User: How does this starting nanobody sit on its target, a transcription initiation protein?

Target: MAKFITIGYGDRAGYESTAEVVREAAHTHDARLREAGAVMGAAGDPVRVRNHDGAGTRTDEGPYMRSDLPVAGFALIEAADIGEATRLVSQTPCAVAQGVVEIWPLTAP

Starting nanobody: EVQLLESGGGLVQPGGSLRLSCAASGRTGLVLSMAWFRQAPGKERELVSEIFFEGYTLYADSVKGRFTISRDNSKNTLYLQMNSLKPEDTAVYYCNALVIDDDELYDYWGQGTLVTVSS

Predicted starting complex, target first:
């Protein structure tokens, strides 16, 4: 089994424009993933941190990467490969409700 | 209107194996998934494994590597192969189907089959 970090992008407009039954199925799917061991969390406000050369910490508020939709949440999931991870994620709220989910394989060094 | 009937439960020694079956019948809308849940005495019902319409599977951490979910679409039957059974697996096992019909989401449940793992 391999591990994957997912980043969900979505907003209230996309969520509210999605049919209720589709949203309900997606939330049920998320609950099933959590019961199977997925770790999930809603995204809070990010802080950027730099300490180049160890010479002193500098912080800035806000995300480093730009995206058209805000980050809504994160998950850590297990799957046999990226194909399986993609299919599990395709049923989640951000994927079905006018959003996007990025899947990042978590590889050992 | 889906009817689910489990079978295959029984008494088995630790390390043993059982195969559960769940026969599905009745008119159906879109079946999104089928699953096995279990409930031990005094505990809440918990997900064991789920198989999605596309054939991909999900397992609880406690059963990964020991249990295998599968289905036979020609017989409308869901299976759970349980190997290397432990006393902690003792529970009533329930079949579940998640269905969209007439733009509504339905959960259908069987009556359960008892699995007892003891020396």
């Amino acid at each position: 089994m391999a591990k994957f970090i997912t980043i969900g992008y979505g907003d209230r407009a996309g969520y509210e424009s999605t049919a209720e039954v589709v949203r309900e199925a997606a939330h049920t799917h998320d609950a099933r993933l959590r019961e199977a061991g997925a770790v999930m969390g809603a995204a809070g406000d990010p802080v950027r941190v730099r300490n180049h050369d160890g010479a002193g910490t500098r912080t800035d508020e806000g995300p480093y990467m730009r995206s058209d939709l805000p980050v809504a949440g994160f998950a850590l999931i297990e799957a046999a490969d990226i194909g399986e991870a993609t299919r599990l994620v395709s049923q989640t709220p951000c994927a079905v409700a006018q959003g996007v989910v990025e899947i990042w394989p978590l590889t050992a060094p | 209107e889906v009817q689910l009937l489990e079978s295959g439960g029984g008494l088995v020694q630790p390390g043993g194996s059982l195969r559960l079956s769940c026969a599905a019948s009745g008119r159906t809308g879109l079946v999104l998934s089928m699953a096995w849940f279990r409930q031990a005495p005094g505990k809440e019902r918990e997900l064991v494994s789920e198989i999605f319409f596309e054939g991909y599977t999900l397992y609880a951490d406690s059963v990964k590597g020991r249990f295998t979910i599968s289905r036979d679409n020609s017989k409308n039957t869901l299976y759970l192969q349980m190997n290397s059974l432990k006393p902690e697996d003792t529970a009533v096992y329930y079949c579940n189907a998640l269905v969209i019909d007439d733009d509504e989401l339905y959960d259908y449940w069987g009556q359960g089959t008892l699995v007892t793992v003891s020396s």

Model: It lies across a mostly helical surface. With each chain numbered sequentially, the target's Arg32 is central: binder Glu50 and Asp107 form salt bridges with it, Asn96 hydrogen-bonds to it, and Phe37, Leu47 and Leu58 surround it. In CDR2, Phe52 meets target His29 and Tyr56 meets Arg87, while CDR3 covers the target's Val21, Glu24, Ala25 and Thr28. All structures here, and every gain, loss or tie, are computed estimates rather than measurements.

User: What does A35Y/Y59F do?

Model: It ranks lower than the start, which remains the parent. Binder Ala35 in CDR1 only grazes target Arg32, as Tyr59 in CDR2 does Ala36, and the mutant has no reliable pose. A tyrosine might crowd Arg32, but the mutations' effects cannot be separated.

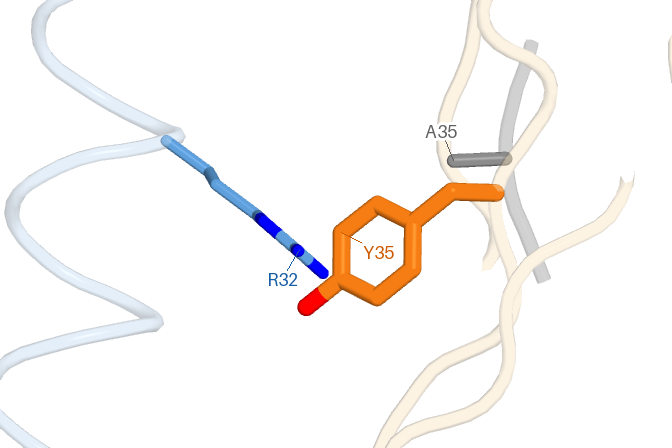
A35Y near target Arg32, with the old side chain gray, the new one orange and target residues blue. The close-ups each come from a single predicted structure, whose polar contacts are dashed; the description keeps to bonds found in a majority of the models.

User: And L98I, in CDR3?

Model: That is a predicted loss, so it is dropped. Leu98 rests against target Thr28. Isoleucine branches closer to the backbone and may fit differently, but with no dependable pose the cause is unclear.

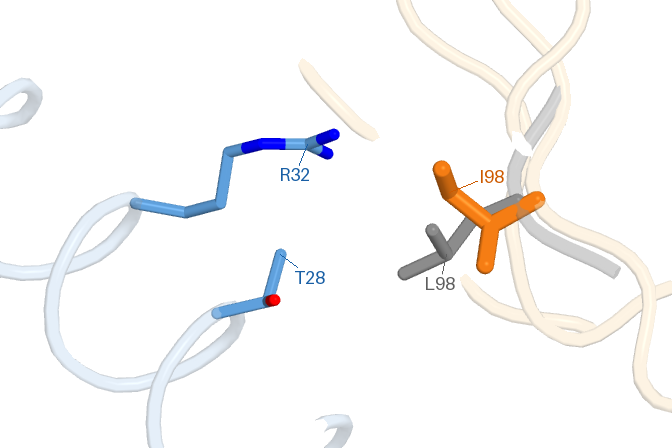
L98I laid onto the parent's pose, beside target Thr28 and Arg32.

User: What about G55D, in CDR2?

Model: G55D is predicted to boost binding, and this design becomes the parent. Neither residue makes a lasting contact with the target, so contacts do not explain the result. Aspartate might restrict the loop's flexibility, though that is conjecture.

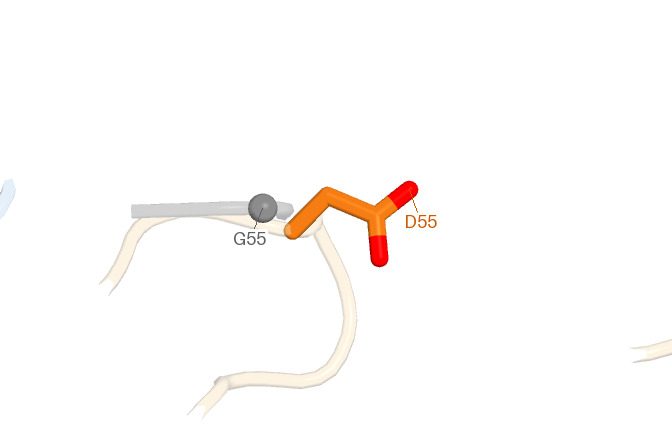
G55D, with no target residue close enough to draw.

User: How does Y56S/L98I fare?

Model: It brings a large predicted gain, and both mutations carry forward. Tyr56 lay against target Arg87 and hydrogen-bonded to its backbone; the smaller Ser56 touches Leu88 instead. Binder Phe52 now also reaches Leu88, Glu54 meets Arg87, and the Thr57 backbone hydrogen-bonds to target Glu84. Meanwhile, Ile98 only brushes Thr28 and Arg32, and binder Leu47 comes away from Arg32. Removing the ring may let CDR2 settle onto the helix, but Y56S is not tested alone, and L98I's earlier loss came in another parent.

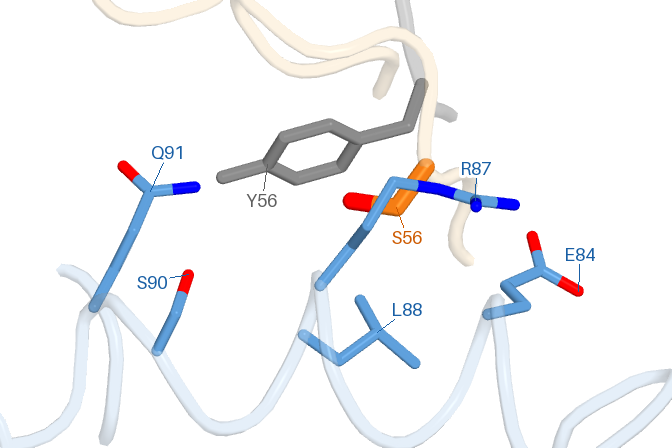
Y56S among target Glu84, Arg87, Leu88, Ser90 and Gln91.

User: What happens with E54G, in the same loop?

Model: The design ranks far lower and is discarded. Glu54 lies along target Arg87 and hydrogen-bonds to Gln91. Glycine has no side chain for either job, which may be why no clear pose emerges.

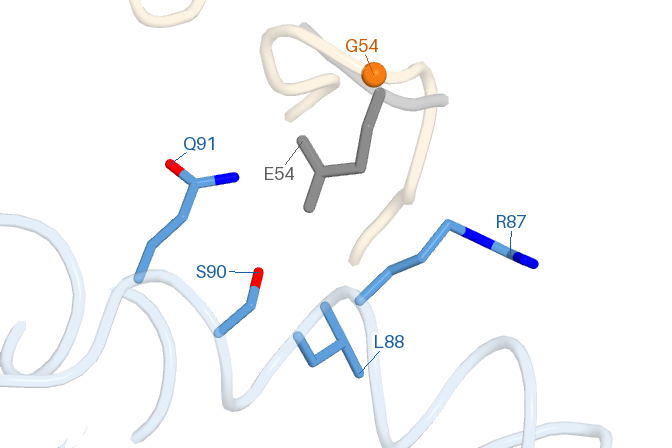
E54G near target Arg87, Leu88, Ser90 and Gln91.

User: And A35V/D103G?

Model: This is expected to be a much weaker binder, so the parent stays. Ala35 skims target Arg32, and Asp103 in CDR3 skims Val21. The mutant's placement is uncertain. Valine could crowd the arginine or glycine could loosen the loop, and neither can be singled out.

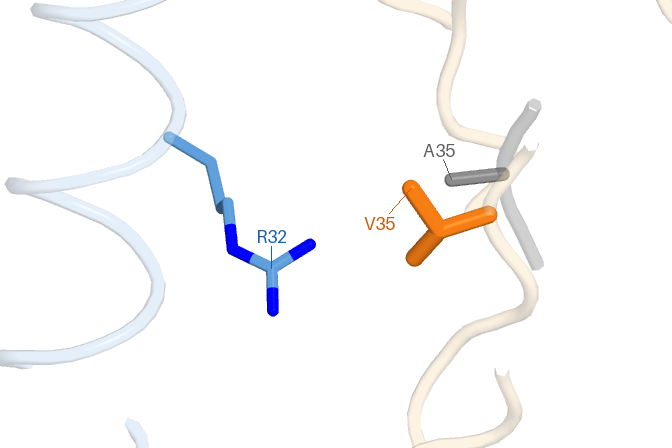
A35V beside target Arg32.

User: What does D103V do?

Model: Predicted binding is essentially unchanged, and Asp103 is retained. Valine, like aspartate, makes only glancing contact with target Val21, so a hydrophobic side chain appears to add little at this edge.

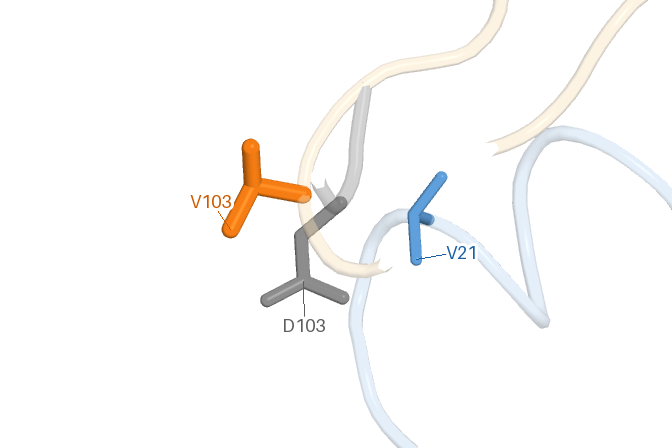
D103V beside target Val21.

User: What about E54S?

Model: E54S is predicted to diminish binding sharply and is not kept. Serine still touches target Arg87, but the hydrogen bond to Gln91 disappears. Its short side chain probably cannot span both residues as glutamate does.

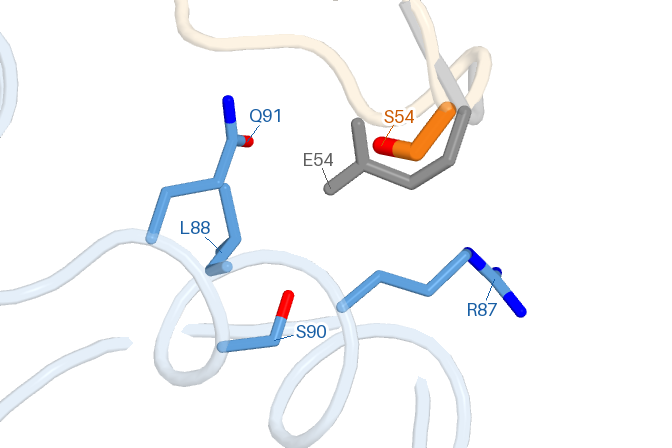
E54S near target Arg87, Leu88, Ser90 and Gln91.

User: How does D107E, in CDR3, compare?

Model: It ranks about level with the parent, which stays. In this parent Asp107 is only just in contact with target Arg32, whereas the longer glutamate forms a salt bridge. Perhaps that adds little because binder Glu50 already pairs with the arginine.

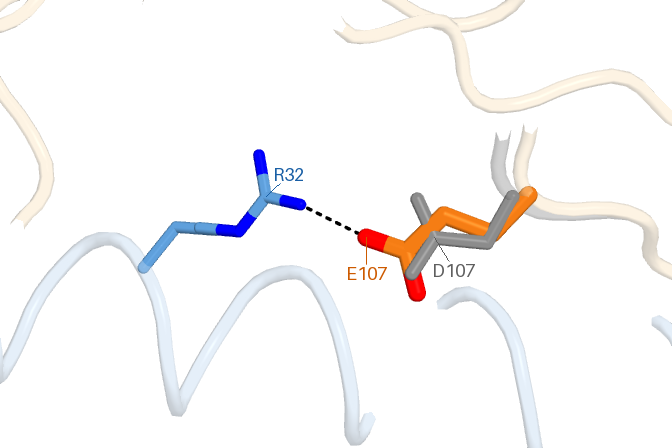
D107E beside target Arg32.

User: And S56H?

Model: The result is a large predicted loss, so Ser56 remains. Serine sits against target Leu88, while the histidine design has no trustworthy pose. Given the earlier gain when tyrosine was replaced, a ring here may obstruct the loop's close approach.

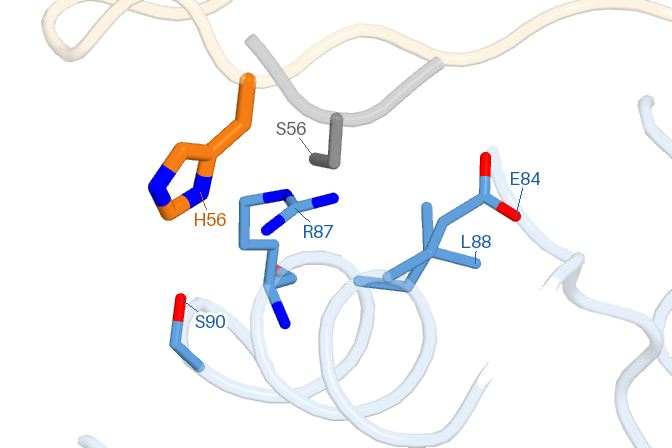
S56H near target Glu84, Arg87, Leu88 and Ser90.

User: What does L58M do in CDR2?

Model: It ranks far below the parent and is set aside. Leu58 nestles among target Arg32, Leu33, Ala36 and Leu88, a largely nonpolar patch. Methionine is hydrophobic too, but yields no convincing pose, suggesting that its longer, unbranched shape suits the space poorly.

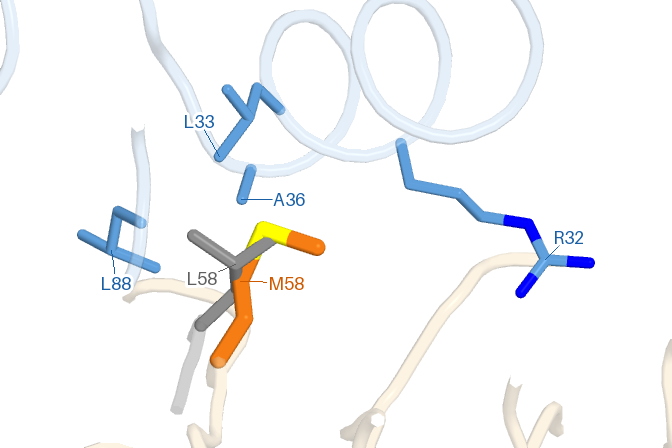
L58M among target Arg32, Leu33, Ala36 and Leu88.

User: And T57I, next door?

Model: A weaker binder is expected, and Thr57 stays. Threonine hydrogen-bonds to target Glu84 through both its backbone and its side chain. Isoleucine keeps only the backbone bond, so the missing hydroxyl is the likely cause.

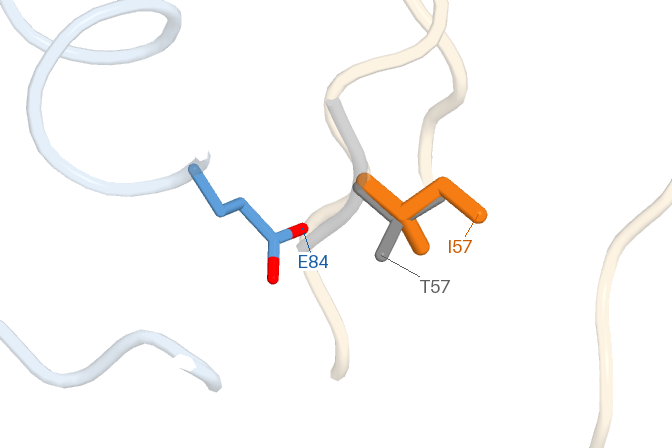
T57I beside target Glu84.

User: How does F52Y/L58I fare?

Model: The pair is predicted to diminish binding and is not adopted. Tyr52 keeps phenylalanine's contacts with target His29 and Leu88 and adds a hydrogen bond to His29. Ile58 touches the same target residues as leucine. With no contact lost, the decline has no evident explanation.

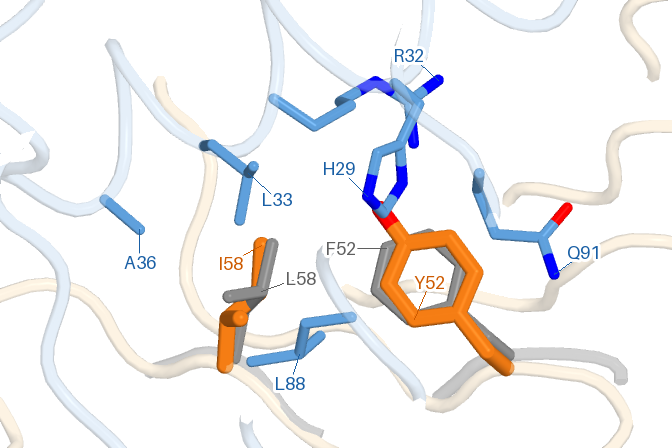
F52Y/L58I near target His29, Arg32, Leu33, Ala36, Leu88 and Gln91.

User: What about E54R?

Model: A steep loss is predicted, so the parent stands. Glutamate's place against target Arg87 and Gln91 goes to a positive side chain, and the pose becomes uncertain. Repulsion from Arg87 is plausible, although the uncharged glycine and serine also rank far lower.

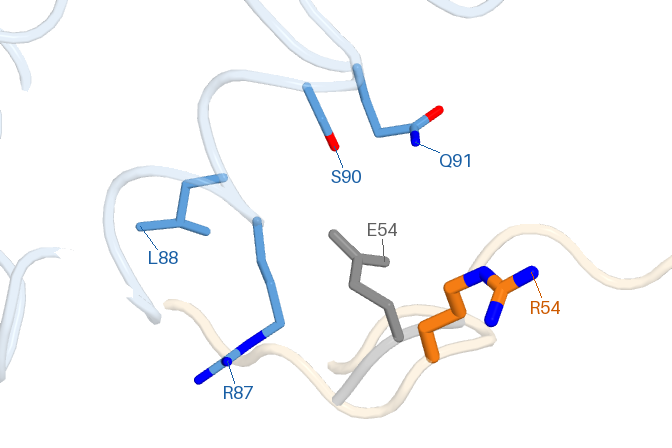
E54R near target Arg87, Leu88, Ser90 and Gln91.

User: And L58E?

Model: This design ranks much lower and is dropped, with no well-defined pose. Although target Arg32 is nearby, glutamate would put a charge against Leu33, Ala36 and Leu88, probably a costly substitute for leucine's nonpolar contacts.

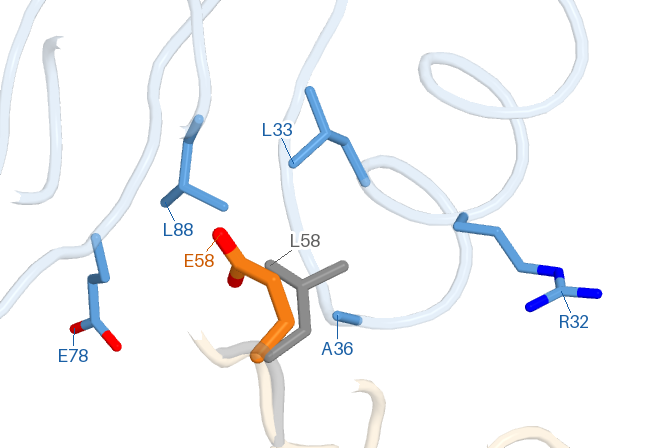
L58E laid onto the parent's pose, near target Arg32, Leu33, Ala36, Glu78 and Leu88.

User: What does E54Y do?

Model: Little change in binding is predicted, and Glu54 is kept. Tyrosine lies against target Arg87 and Gln91, and hydrogen-bonds to His29 rather than Gln91. Binder Phe53 now meets Gln91 and Ser56 hydrogen-bonds to Glu84. However, Ser56 and Leu58 leave target Leu88, and Thr57 loses its backbone bond to Glu84. These exchanges seem to balance, and a negative charge is apparently not essential at 54.

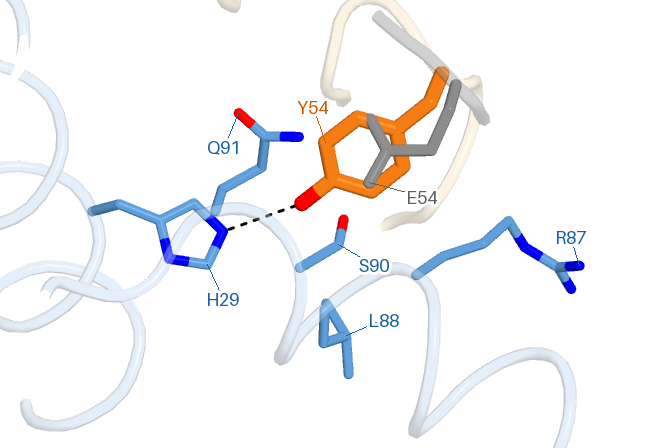
E54Y among target His29, Arg87, Leu88, Ser90 and Gln91.

User: And E54W?

Model: Tryptophan is expected to make a far weaker binder and is not carried forward. No credible pose emerges to replace glutamate's contacts with target Arg87 and Gln91. The larger ring system may not fit, or may be unable to hydrogen-bond as tyrosine does.

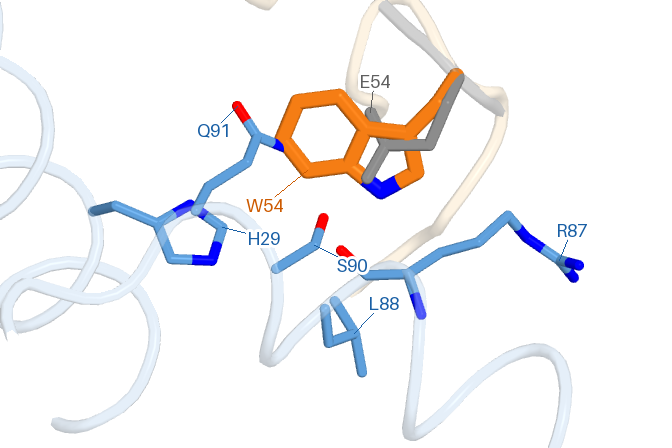
E54W laid onto the parent's pose, near target His29, Arg87, Leu88, Ser90 and Gln91.

User: What about L58I on its own?

Model: It ranks higher and becomes the parent. Isoleucine keeps leucine's contacts with target Arg32, Leu33 and Ala36 but gives up Leu88. The contacts alone do not explain the gain, though its shape may fit better. Since F52Y/L58I ranks lower from the same parent, this points to F52Y as that pair's liability, despite its added hydrogen bond.

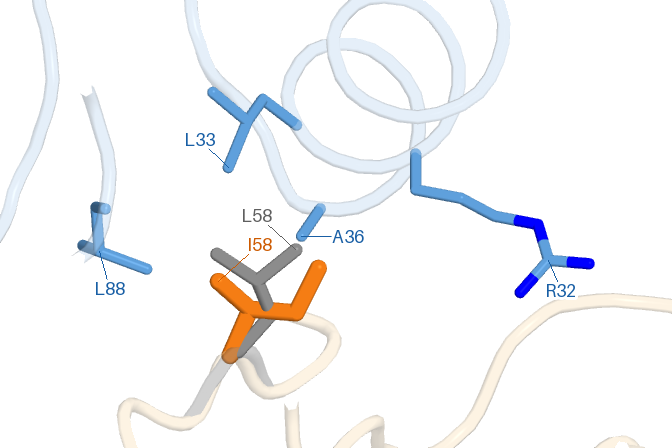
L58I among target Arg32, Leu33, Ala36 and Leu88.

User: Which design is best overall?

Model: The one carrying G55D/Y56S/L58I/L98I, which ranks far above the start and has a confidently predicted interface.

Final nanobody: EVQLLESGGGLVQPGGSLRLSCAASGRTGLVLSMAWFRQAPGKERELVSEIFFEDSTIYADSVKGRFTISRDNSKNTLYLQMNSLKPEDTAVYYCNAIVIDDDELYDYWGQGTLVTVSS

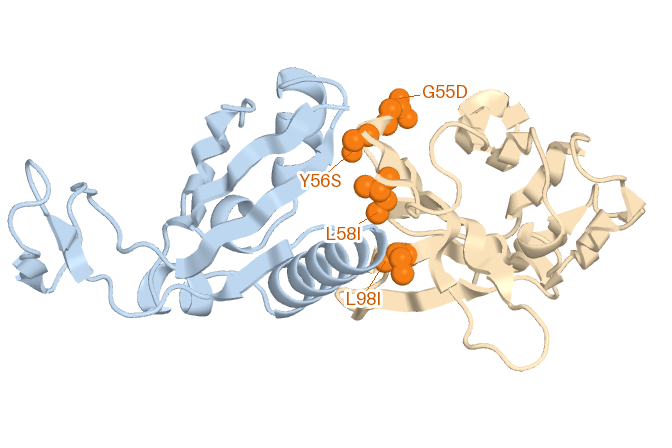
The final complex, with the target pale blue, the binder pale orange and side chains that differ from the start as orange spheres.

User: What does this target want from a binder?

Model: The predictions favor enclosing target Arg32 with binder Glu50 for a salt bridge, Asn96 for a hydrogen bond, and Phe37 and Ile58 for nonpolar contact. Around that core, Ile100 and Leu105 cover target Val21, Glu24 and Ala25, the Leu47 backbone bonds to Glu35, and Lys64 pairs with Glu78. Apart from 58, these positions are never varied, so their roles rest on the modelled structure.

In CDR2, the predictions favor phenylalanine at 52 against target His29 and Leu88, a small serine at 56, and threonine at 57 for Glu84. Position 58 suits a branched hydrophobic side chain, preferably isoleucine. Position 54 takes glutamate or tyrosine, both long enough to lie along Arg87 and hydrogen-bond nearby. Aspartate is preferred to glycine at 55, without any steady contact.

They disfavor glycine, serine, arginine or tryptophan at 54, histidine at 56, isoleucine at 57, methionine or glutamate at 58, and probably tyrosine at 52. Larger residues at 35 remain suspect, but appear only in paired mutations. An added salt bridge or hydrogen bond does not by itself ensure a predicted gain; the fit of CDR2 against the helices seems to matter more.